# Mutating an antibody Fv against ribosomal protein uS9

The target is small ribosomal subunit protein uS9 from Thermus thermophilus: MEQYYGTGRRKEAVARVFLRPGNGKVTVNGQDFNEYFQGLVRAVAALEPLRAVDALGHFDAYITVRGGGKSGQIDAIKLGIARALVQYNPDYRAKLKPLGFLTRDARVVERKKYGKHKARRAPQYSKR

The starting Fv, with VH and VL each numbered sequentially: VH: QITLKESGPTLVKPTQTLTLTCTFSGFLLSVYVVIISWIRQPPGKALEWLASIFMLLGKKYNPSLKSRLTVTKDTSKNQVVLTMTNMDPVDTATYYCARISYPEPPYWGQGTLVTVSS VL: DIQMTQSPSSLSTSVGDRVTITCRASQDIDPAFAWYQQKPGKAPKLLIYDATKLPSGVASRFSGSGSGTDFTFTISSLQPEDVATYFCQQLYIVPYTFGQGTKLEIK

Structure prediction before any mutation:
Amino acid sequence: MEQYYGTGRRKEAVARVFLRPGNGKVTVNGQDFNEYFQGLVRAVAALEPLRAVDALGHFDAYITVRGGGKSGQIDAIKLGIARALVQYNPDYRAKLKPLGFLTRDARVVERKKYGKHKARRAPQYSKR
Amino acid sequence: QITLKESGPTLVKPTQTLTLTCTFSGFLLSVYVVIISWIRQPPGKALEWLASIFMLLGKKYNPSLKSRLTVTKDTSKNQVVLTMTNMDPVDTATYYCARISYPEPPYWGQGTLVTVSS
Amino acid sequence: DIQMTQSPSSLSTSVGDRVTITCRASQDIDPAFAWYQQKPGKAPKLLIYDATKLPSGVASRFSGSGSGTDFTFTISSLQPEDVATYFCQQLYIVPYTFGQGTKLEIK
Repeated sequence: MEQYYGTGRRKEAVARVFLRPGNGKVTVNGQDFNEYFQGLVRAVAALEPLRAVDALGHFDAYITVRGGGKSGQIDAIKLGIARALVQYNPDYRAKLKPLGFLTRDARVVERKKYGKHKARRAPQYSKR
Repeated sequence: QITLKESGPTLVKPTQTLTLTCTFSGFLLSVYVVIISWIRQPPGKALEWLASIFMLLGKKYNPSLKSRLTVTKDTSKNQVVLTMTNMDPVDTATYYCARISYPEPPYWGQGTLVTVSS
Repeated sequence: DIQMTQSPSSLSTSVGDRVTITCRASQDIDPAFAWYQQKPGKAPKLLIYDATKLPSGVASRFSGSGSGTDFTFTISSLQPEDVATYFCQQLYIVPYTFGQGTKLEIK
């Protein structure tokens, strides 16, 4: 079976994402995505990587999560989906990376940017 | 620009089924991850959430009305449809559809008054 | 369900005055939160979204603040056209509940 895999982490939350060509079915820990997240508006943000590459409705996603709260799990899923999409098509990296969808610590990086970024103009081991 | 428009009958008899359509312009249901909600307001009273459809994710209904409500989508027509069975005079209200997409602003239709009477 | 408790229920004040309306959620919510203005017979008009942001075309005298459970809506200088009912809505989780409304009048 053709399948693409990505993992994501946010704080204590860990998501394992399995993308398969399909028509938009999304499950989390065996439950429908909407039932798992109980209508949290923020949960739709987990699917933004699919929208960014115009792939909404073209994949089924089978997701397992553990650890953290629902908000952290949403962020972990988002990263996992983005990574699975890059496995499917490496050219998607050019769309996903500038949007920050491949960065594990997007919220932490933004806080550092506001509170420290201006003062830290010089690159301090910013290489990696 | 994003717009929503509710359409359907303005007068319904008790026991009949109400069908309302929300038609979208300025975005496509097939492309966007959005939540479409139906909300009503009886004259002079508070707003009441009826149902939401989460594109590609499923549907949620107000539990007190769940047996009477159905929401469906037709992405080819860029529409969402609300069906409400067994209408009663207490269901007289202005019915709205709304688009919710975090963190963007919510967008509402103008609403359509539905009167339920003999 | 998340209850939204709005205060005050009505307010009468003078043109030019500063108006403050509060909305309290029964549990912590994200800033997925909106304030609306509604005049009789009209649809609600969005004034504030994401707790603090103004849509294009909304007058700068309107502002919103808050997070968690406590949210505040402010009109910096009341104008005659601001007579309306104002209410909040949480957009965090279904059901997307509304405050009961604040009727604002001019003395």

All structures and outcomes here are computed predictions, and none has been tested by experiment.

## Mutant 1

This mutant combines V to W at position 33 and K to N at 60 in VH with Y to M at 92 and I to W at 93 in VL. It behaves as a compromised binder in the prediction. Originally, VH V33 nestles against target V44, R51 and L56, VH K60 pairs with target E35, and both VL residues lean on target L40. Tryptophan may be too large for VH 33, but the mutant cannot be placed reliably, so the cause stays open.

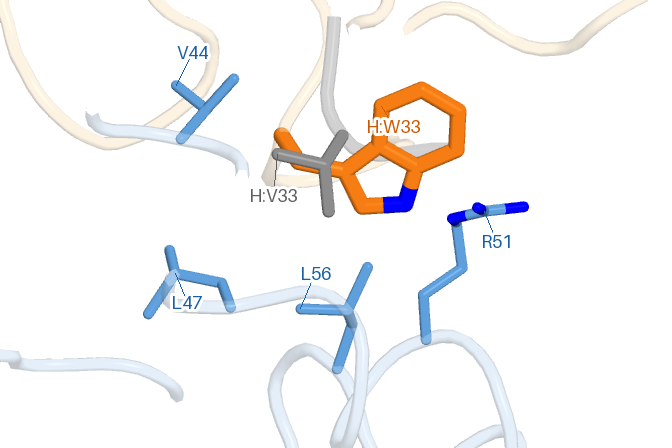
V to W at VH 33, old side chain gray and new orange, with target V44, L47, R51 and L56 in blue. These views use one predicted model apiece and draw its polar contacts as dashes; the text follows the consensus of the predictions, so the two can differ.

## Mutant 2

The modeled complex suggests that V to K at VH position 31 tightens binding. The valine only grazes target R51 and L56; the lysine also reaches toward target D54, where its positive charge is plausibly welcome, though contact remains light. Nearby, VH Y32 settles against target R51 and VH V33 against target L47. This becomes the running best.

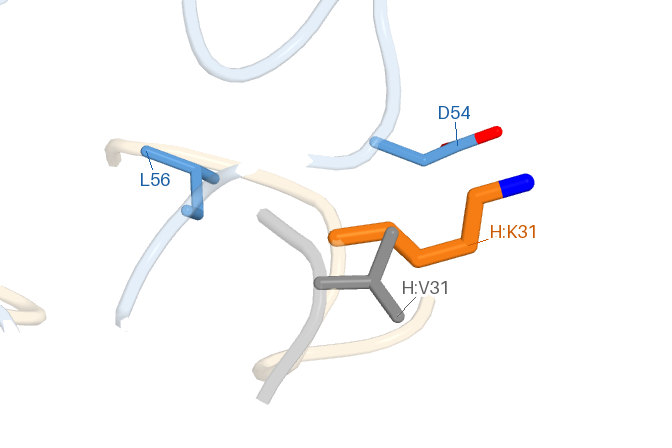
V to K at VH 31, with target D54 and L56.

## Mutant 3

Here I to T at VL position 93 keeps predicted binding steady. Isoleucine rests on target Q38 and L40, whereas threonine keeps L40 and hydrogen bonds to the Q38 backbone. Trading some nonpolar surface for a polar contact seems to come out even, and the mutation is not kept.

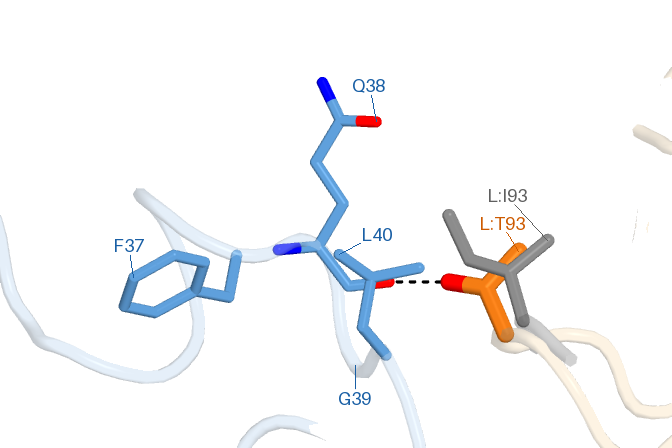
I to T at VL 93, with target Q38, G39 and L40.

## Mutant 4

With I to V at position 35 and Y to F at 102, both in VH, the modeled binder appears to hold the target just as tightly. The shorter VH 35 withdraws from target V41 and V44, and VH 102 keeps target V41 but leaves R42. New packing of VH L57 against target V26 and V44 may compensate. The running best is unchanged.

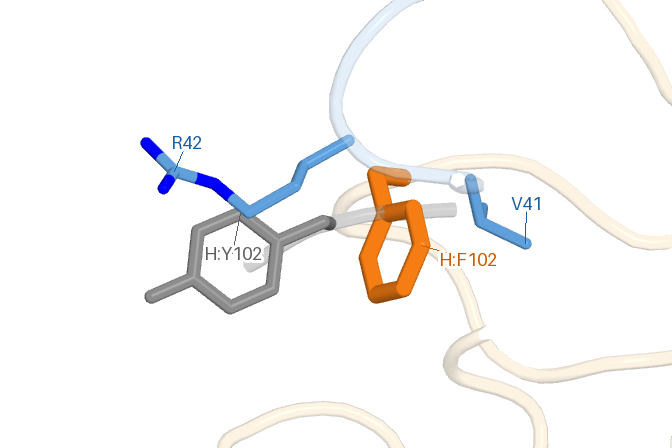
Y to F at VH 102, with target V41 and R42.

## Mutant 5

The binder with V to D at position 33, I to W at 35, F to E at 54 and S to W at 101, all in VH, is expected to bind far less avidly than the running best. No trustworthy arrangement emerges. VH V33 and I35 normally cover the hydrophobic patch of target V41, V44, L47 and L56, so buried charge and crowding are both reasonable suspects.

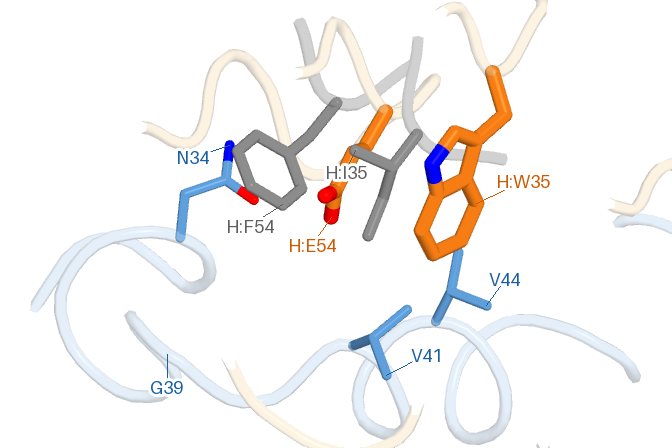
F to E at VH 54 and I to W at VH 35, with target N34, G39, V41 and V44.

## Mutant 6

The mutant with Y to F at VH position 102 and P to D at VL position 31 probably binds worse, going by the prediction. VH 102 again leaves target R42, and the aspartate merely brushes target S71 and S126. The Fv also shifts, pulling VH F54 off target N34 and G39, and VL Y92 off target L40. Losing that grip on the target loop may explain the decline.

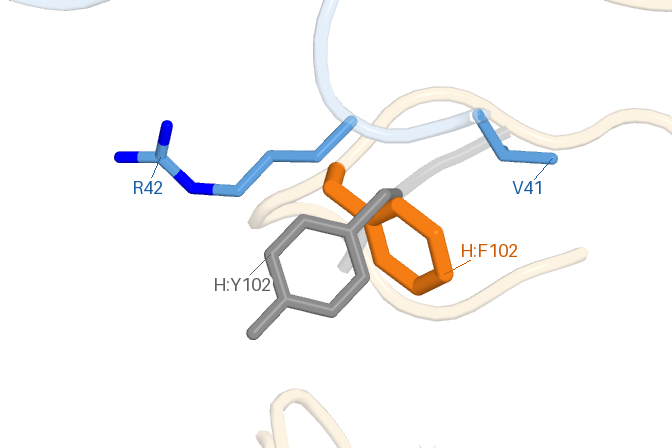
Y to F at VH 102, with target V41 and R42.

## Mutant 7

The mutant with L to W at VH position 57 behaves as a weaker binder in the model. Leucine only skims target D32 and N34, while tryptophan spreads over target V26, F33, N34 and L47 and hydrogen bonds to the G24 backbone. However, VL Y92 loses its backbone bond to target V41, and packing at target G39 and L40 thins. The local gain apparently comes at a greater cost elsewhere.

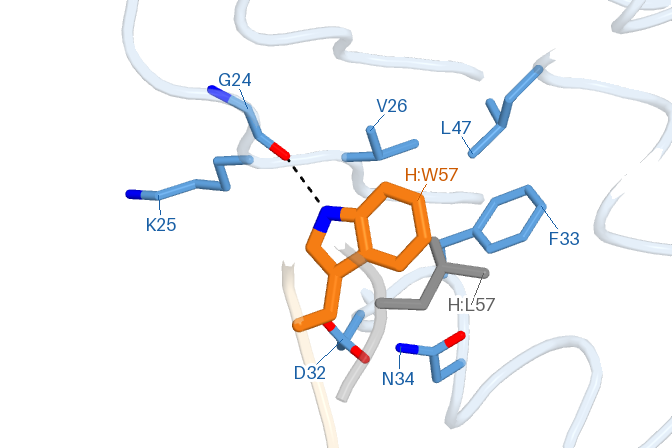
L to W at VH 57, with target G24, V26, F33, N34 and L47.

## Mutant 8

The modeled complex suggests that K to D at VH position 31, with L to Y at VL position 91, loosens binding. The aspartate forms a salt bridge with target R51, while VL 91 stays marginal to target V41. The Fv moves, however, and VH V33 gives up target L47 and L56 for R51. The new charge pair seems not to repay the lost hydrophobic contact.

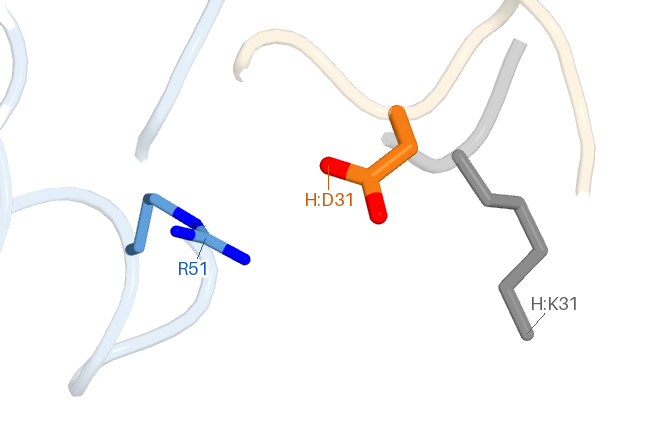
K to D at VH 31, with target R51 and the old binder superposed on the new pose.

## Mutant 9

Here V to I at position 33, I to M at 35, K to H at 59 and Y to F at 102, all in VH, sharply lower predicted binding. The complex is too uncertain to read. Beforehand, VH K59 makes no lasting contact, and VH F102 is tolerated in mutant 4. Suspicion therefore falls on VH 33 and 35, where even conservative changes may fit poorly around target V44.

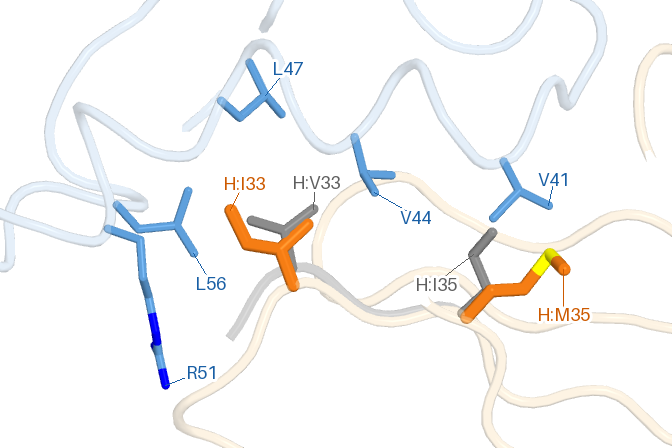
V to I at VH 33 and I to M at VH 35, with target V41, V44, L47 and L56.

## Mutant 10

With Y to S at position 32 and K to Y at 60 in VH, plus A to D at 32 and V to T at 94 in VL, the modeled binder appears to bind more tightly. VH 60, VL 32 and VL 94 previously make only glancing contact. Now VH Y60 lies along target N34, Q38 and G39, hydrogen bonding to the N34 and G39 backbone. VL D32 forms a salt bridge with target R42, and VL T94 bonds backbone to backbone with target G39. These gains plausibly outweigh the packing VH 32 loses at target R51, though no mutation can be credited alone. All four carry forward.

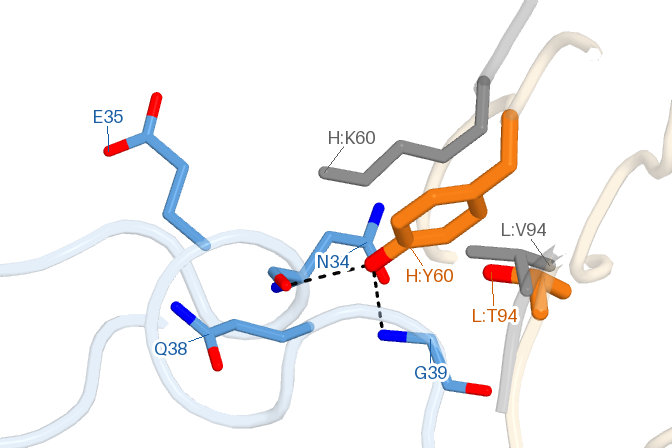
K to Y at VH 60 and V to T at VL 94, with target N34, E35, Q38 and G39.

## Mutant 11

The binder with S to E at position 32 and F to M at 54, both in VH, is expected to bind as avidly as the running best. Glutamate, like serine, hardly engages target R51, despite its complementary charge. Methionine keeps target G39 but loses V44, perhaps offset by VH P103 and E104 meeting target R128. Neither mutation is kept.

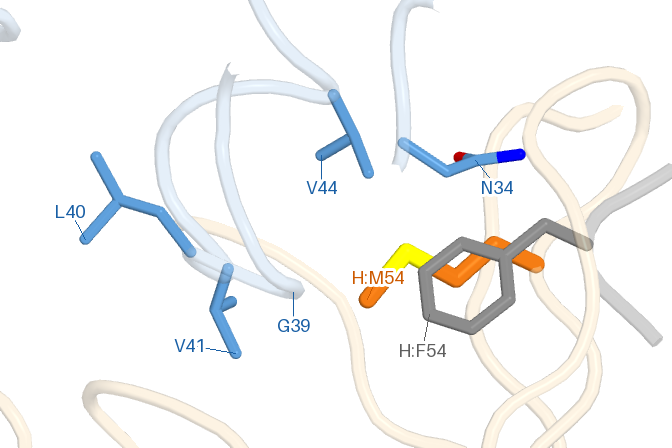
F to M at VH 54, with target G39, L40, V41 and V44.

## Mutant 12

The mutant with I to V at VH position 35, Y to F at VH 102 and Y to L at VL 96 probably binds far better, by the prediction. VH 102 extends its contact from target R42 to V41 and V44. The smaller VH V35 and VL L96 ease away from target V41, while VH F54 gains target L40 and V41. Trimming may let the aromatic rings seat more closely. The same VH pair is neutral in mutant 4, so the difference could lie in VL L96, the changes from mutant 10, or both. This becomes the running best.

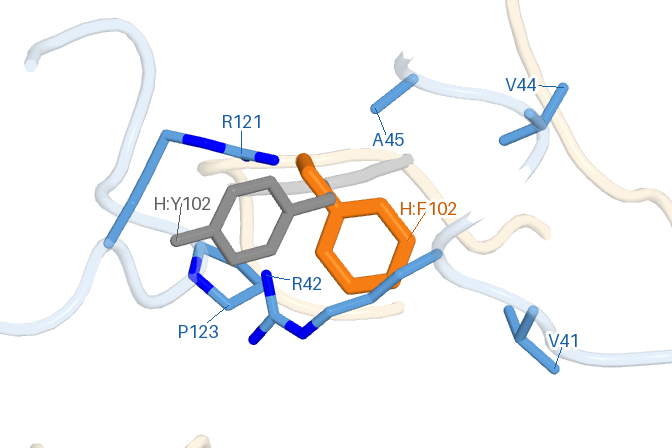
Y to F at VH 102, with target V41, R42 and V44 and the old binder superposed on the new pose.

## Mutant 13

This mutant carries V to F at position 33 and F to D at 102 in VH, and Y to T at 49 and T to E at 52 in VL. It behaves as a severely compromised binder in the prediction. As the Fv shifts, VH 33 retains target L47 and L56 but loses V44, E48 and R51, and VH 102 abandons target V41, R42 and V44. Neither VL position makes steady contact, so disrupted VH packing is the likelier cause.

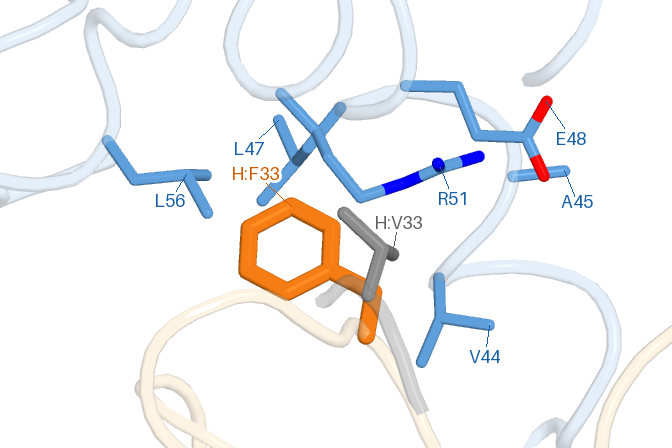
V to F at VH 33, with target V44, L47, E48, R51 and L56.

## Mutant 14

The modeled complex suggests that P to S at VH position 103, with P to D at VL position 31, loosens binding. Neither proline offers much direct contact, yet the salt bridges from VH K31 to target D54 and from VL D32 to target R42 disappear. Proline restricts the backbone, so these residues may help by holding their loops in shape.

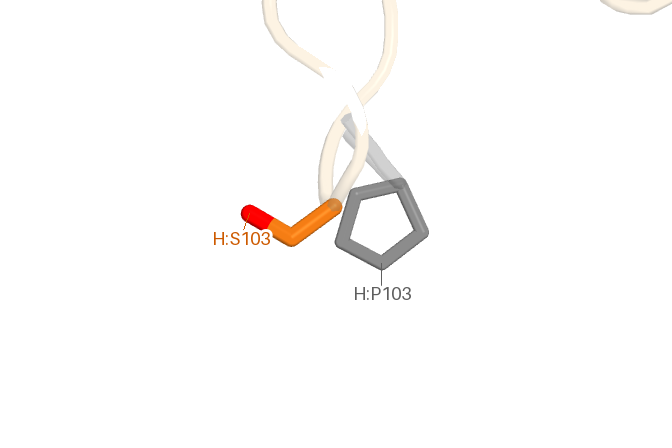
P to S at VH 103, the old binder superposed on the new pose, with no target residue near enough to draw.

## Mutant 15

Here L to D at VH position 57, with P to R at VL position 55, raises predicted binding. Leucine covers target V26, F33, V44 and L47, whereas aspartate only grazes target N34, and VL 55 stays out of contact. In the shifted complex, however, VH M55 takes over target V44 and L47, VH L56 sits against target V26, F33 and L47, and both hydrogen bond through their backbones to target N34. The aspartate may favor this rearrangement by preferring solvent, although it is never tested alone. Both mutations carry forward.

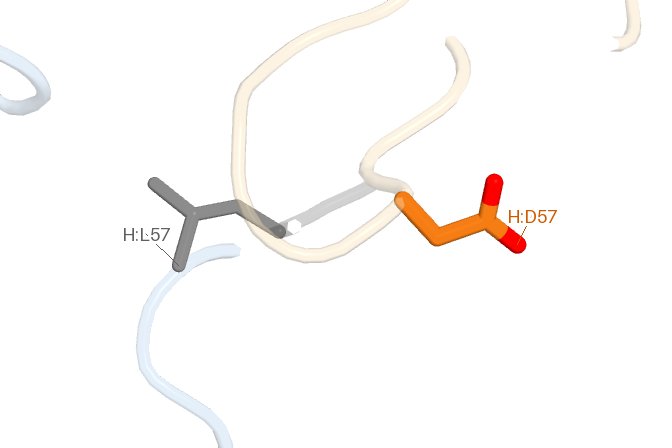
L to D at VH 57, the old binder superposed on the new pose, with no target residue near enough to draw.

## Mutant 16

With S to Y at VH position 32, the modeled binder appears to bind just as tightly. The restored tyrosine leans on target R51, which serine scarcely reaches, but VH V33 loses its own contact with that arginine. The exchange looks even, and serine stays.

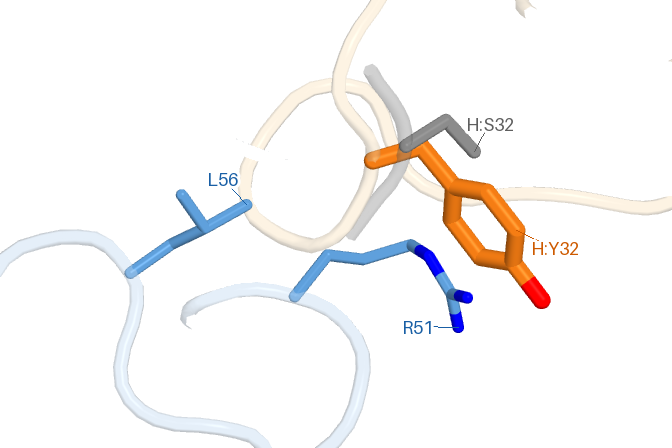
S to Y at VH 32, with target R51 and L56.

## Mutant 17

The binder with F to Y at position 54, M to F at 55 and L to N at 56, all in VH, is expected to bind slightly less avidly than the running best. Tyrosine adds a hydrogen bond to the target G39 backbone, but VH Y60 loses its own. Phenylalanine lets go of target N34 and L56, and asparagine swaps packing against target V26, F33 and L47 for a bond to N34. The polar gains seem not quite to cover the losses.

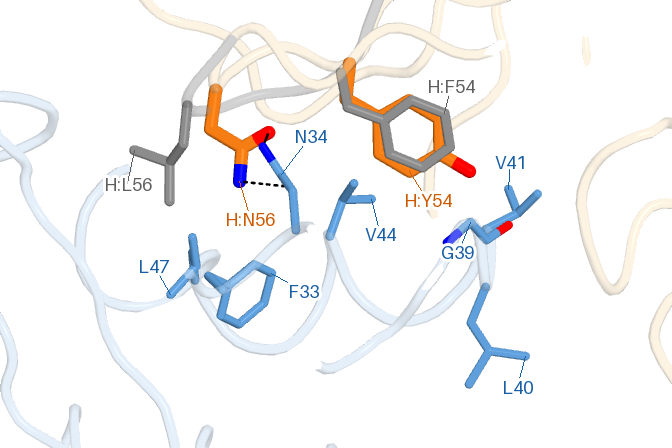
F to Y at VH 54 and L to N at VH 56, with target F33, N34, G39 and L47.

## Mutant 18

The mutant with V to K at VH position 33, L to Q at VH 56 and L to W at VL 91 probably binds far worse, according to the model. Lysine forms a salt bridge with target E48 but leaves V44, L47 and L56. Glutamine hydrogen bonds to the target V44 backbone but leaves V26 and F33, while VL 91 remains peripheral. Polar side chains appear to be poor substitutes on this hydrophobic surface, even when they find partners.

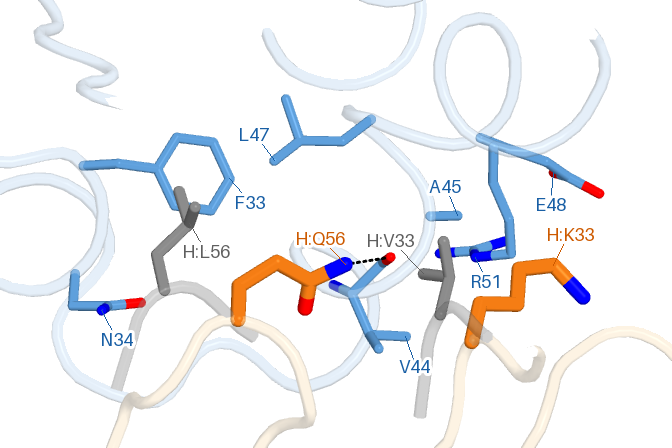
V to K at VH 33 and L to Q at VH 56, with target F33, V44, L47, E48 and R51.

## Mutant 19

The mutant with Y to I at VL position 92 behaves in the prediction as a binder equivalent to the running best. Side-chain contact with target L40 goes, but the backbone bond to target V41 survives, suggesting that the main chain matters more here. Tyrosine is retained.

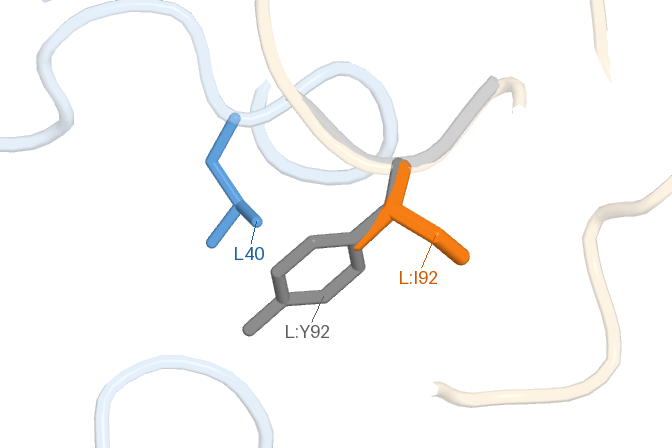
Y to I at VL 92, with target L40.

## The final design and what the target wants

The overall best is mutant 15, predicted to bind far better than the start: VH: QITLKESGPTLVKPTQTLTLTCTFSGFLLSKSVVVISWIRQPPGKALEWLASIFMLDGKYYNPSLKSRLTVTKDTSKNQVVLTMTNMDPVDTATYYCARISFPEPPYWGQGTLVTVSS VL: DIQMTQSPSSLSTSVGDRVTITCRASQDIDPDFAWYQQKPGKAPKLLIYDATKLRSGVASRFSGSGSGTDFTFTISSLQPEDVATYFCQQLYITPLTFGQGTKLEIK

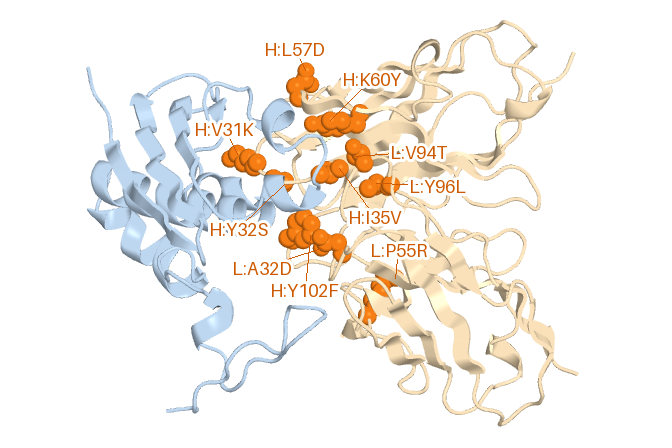
The final complex, target pale blue and binder pale orange, with side chains that differ from the start as orange spheres.

Its mutations leave K31, S32, V35, D57, Y60 and F102 in VH, and D32, R55, T94 and L96 in VL.

The predictions favor closely fitted hydrophobic cover for the target's helical V41, V44 and L47 and nearby V26, F33 and L56. VH supplies it with small valines at 33 and 35, phenylalanines at 54 and 102, and nonpolar M55, L56 and I100.

They also favor hydrogen bonds to the target backbone, from the VH Y60 side chain to target N34 and G39, and from the main chain of VL 92 and 94 to target V41 and G39. Complementary charges complete the site, with VH K31 facing target D54, and VL D32 and D50 facing target R42. VH 32, VL 92 and VL 93 each tolerate some change.

The predictions argue against bulk or charge at VH 33, larger residues at VH 35, polar residues at VH 56 or 102, and replacing the prolines at VL 31 and VH 103, although all of that evidence comes from combined mutations. They also disfavor a new salt bridge or large aromatic contact that displaces the existing packing and backbone bonds.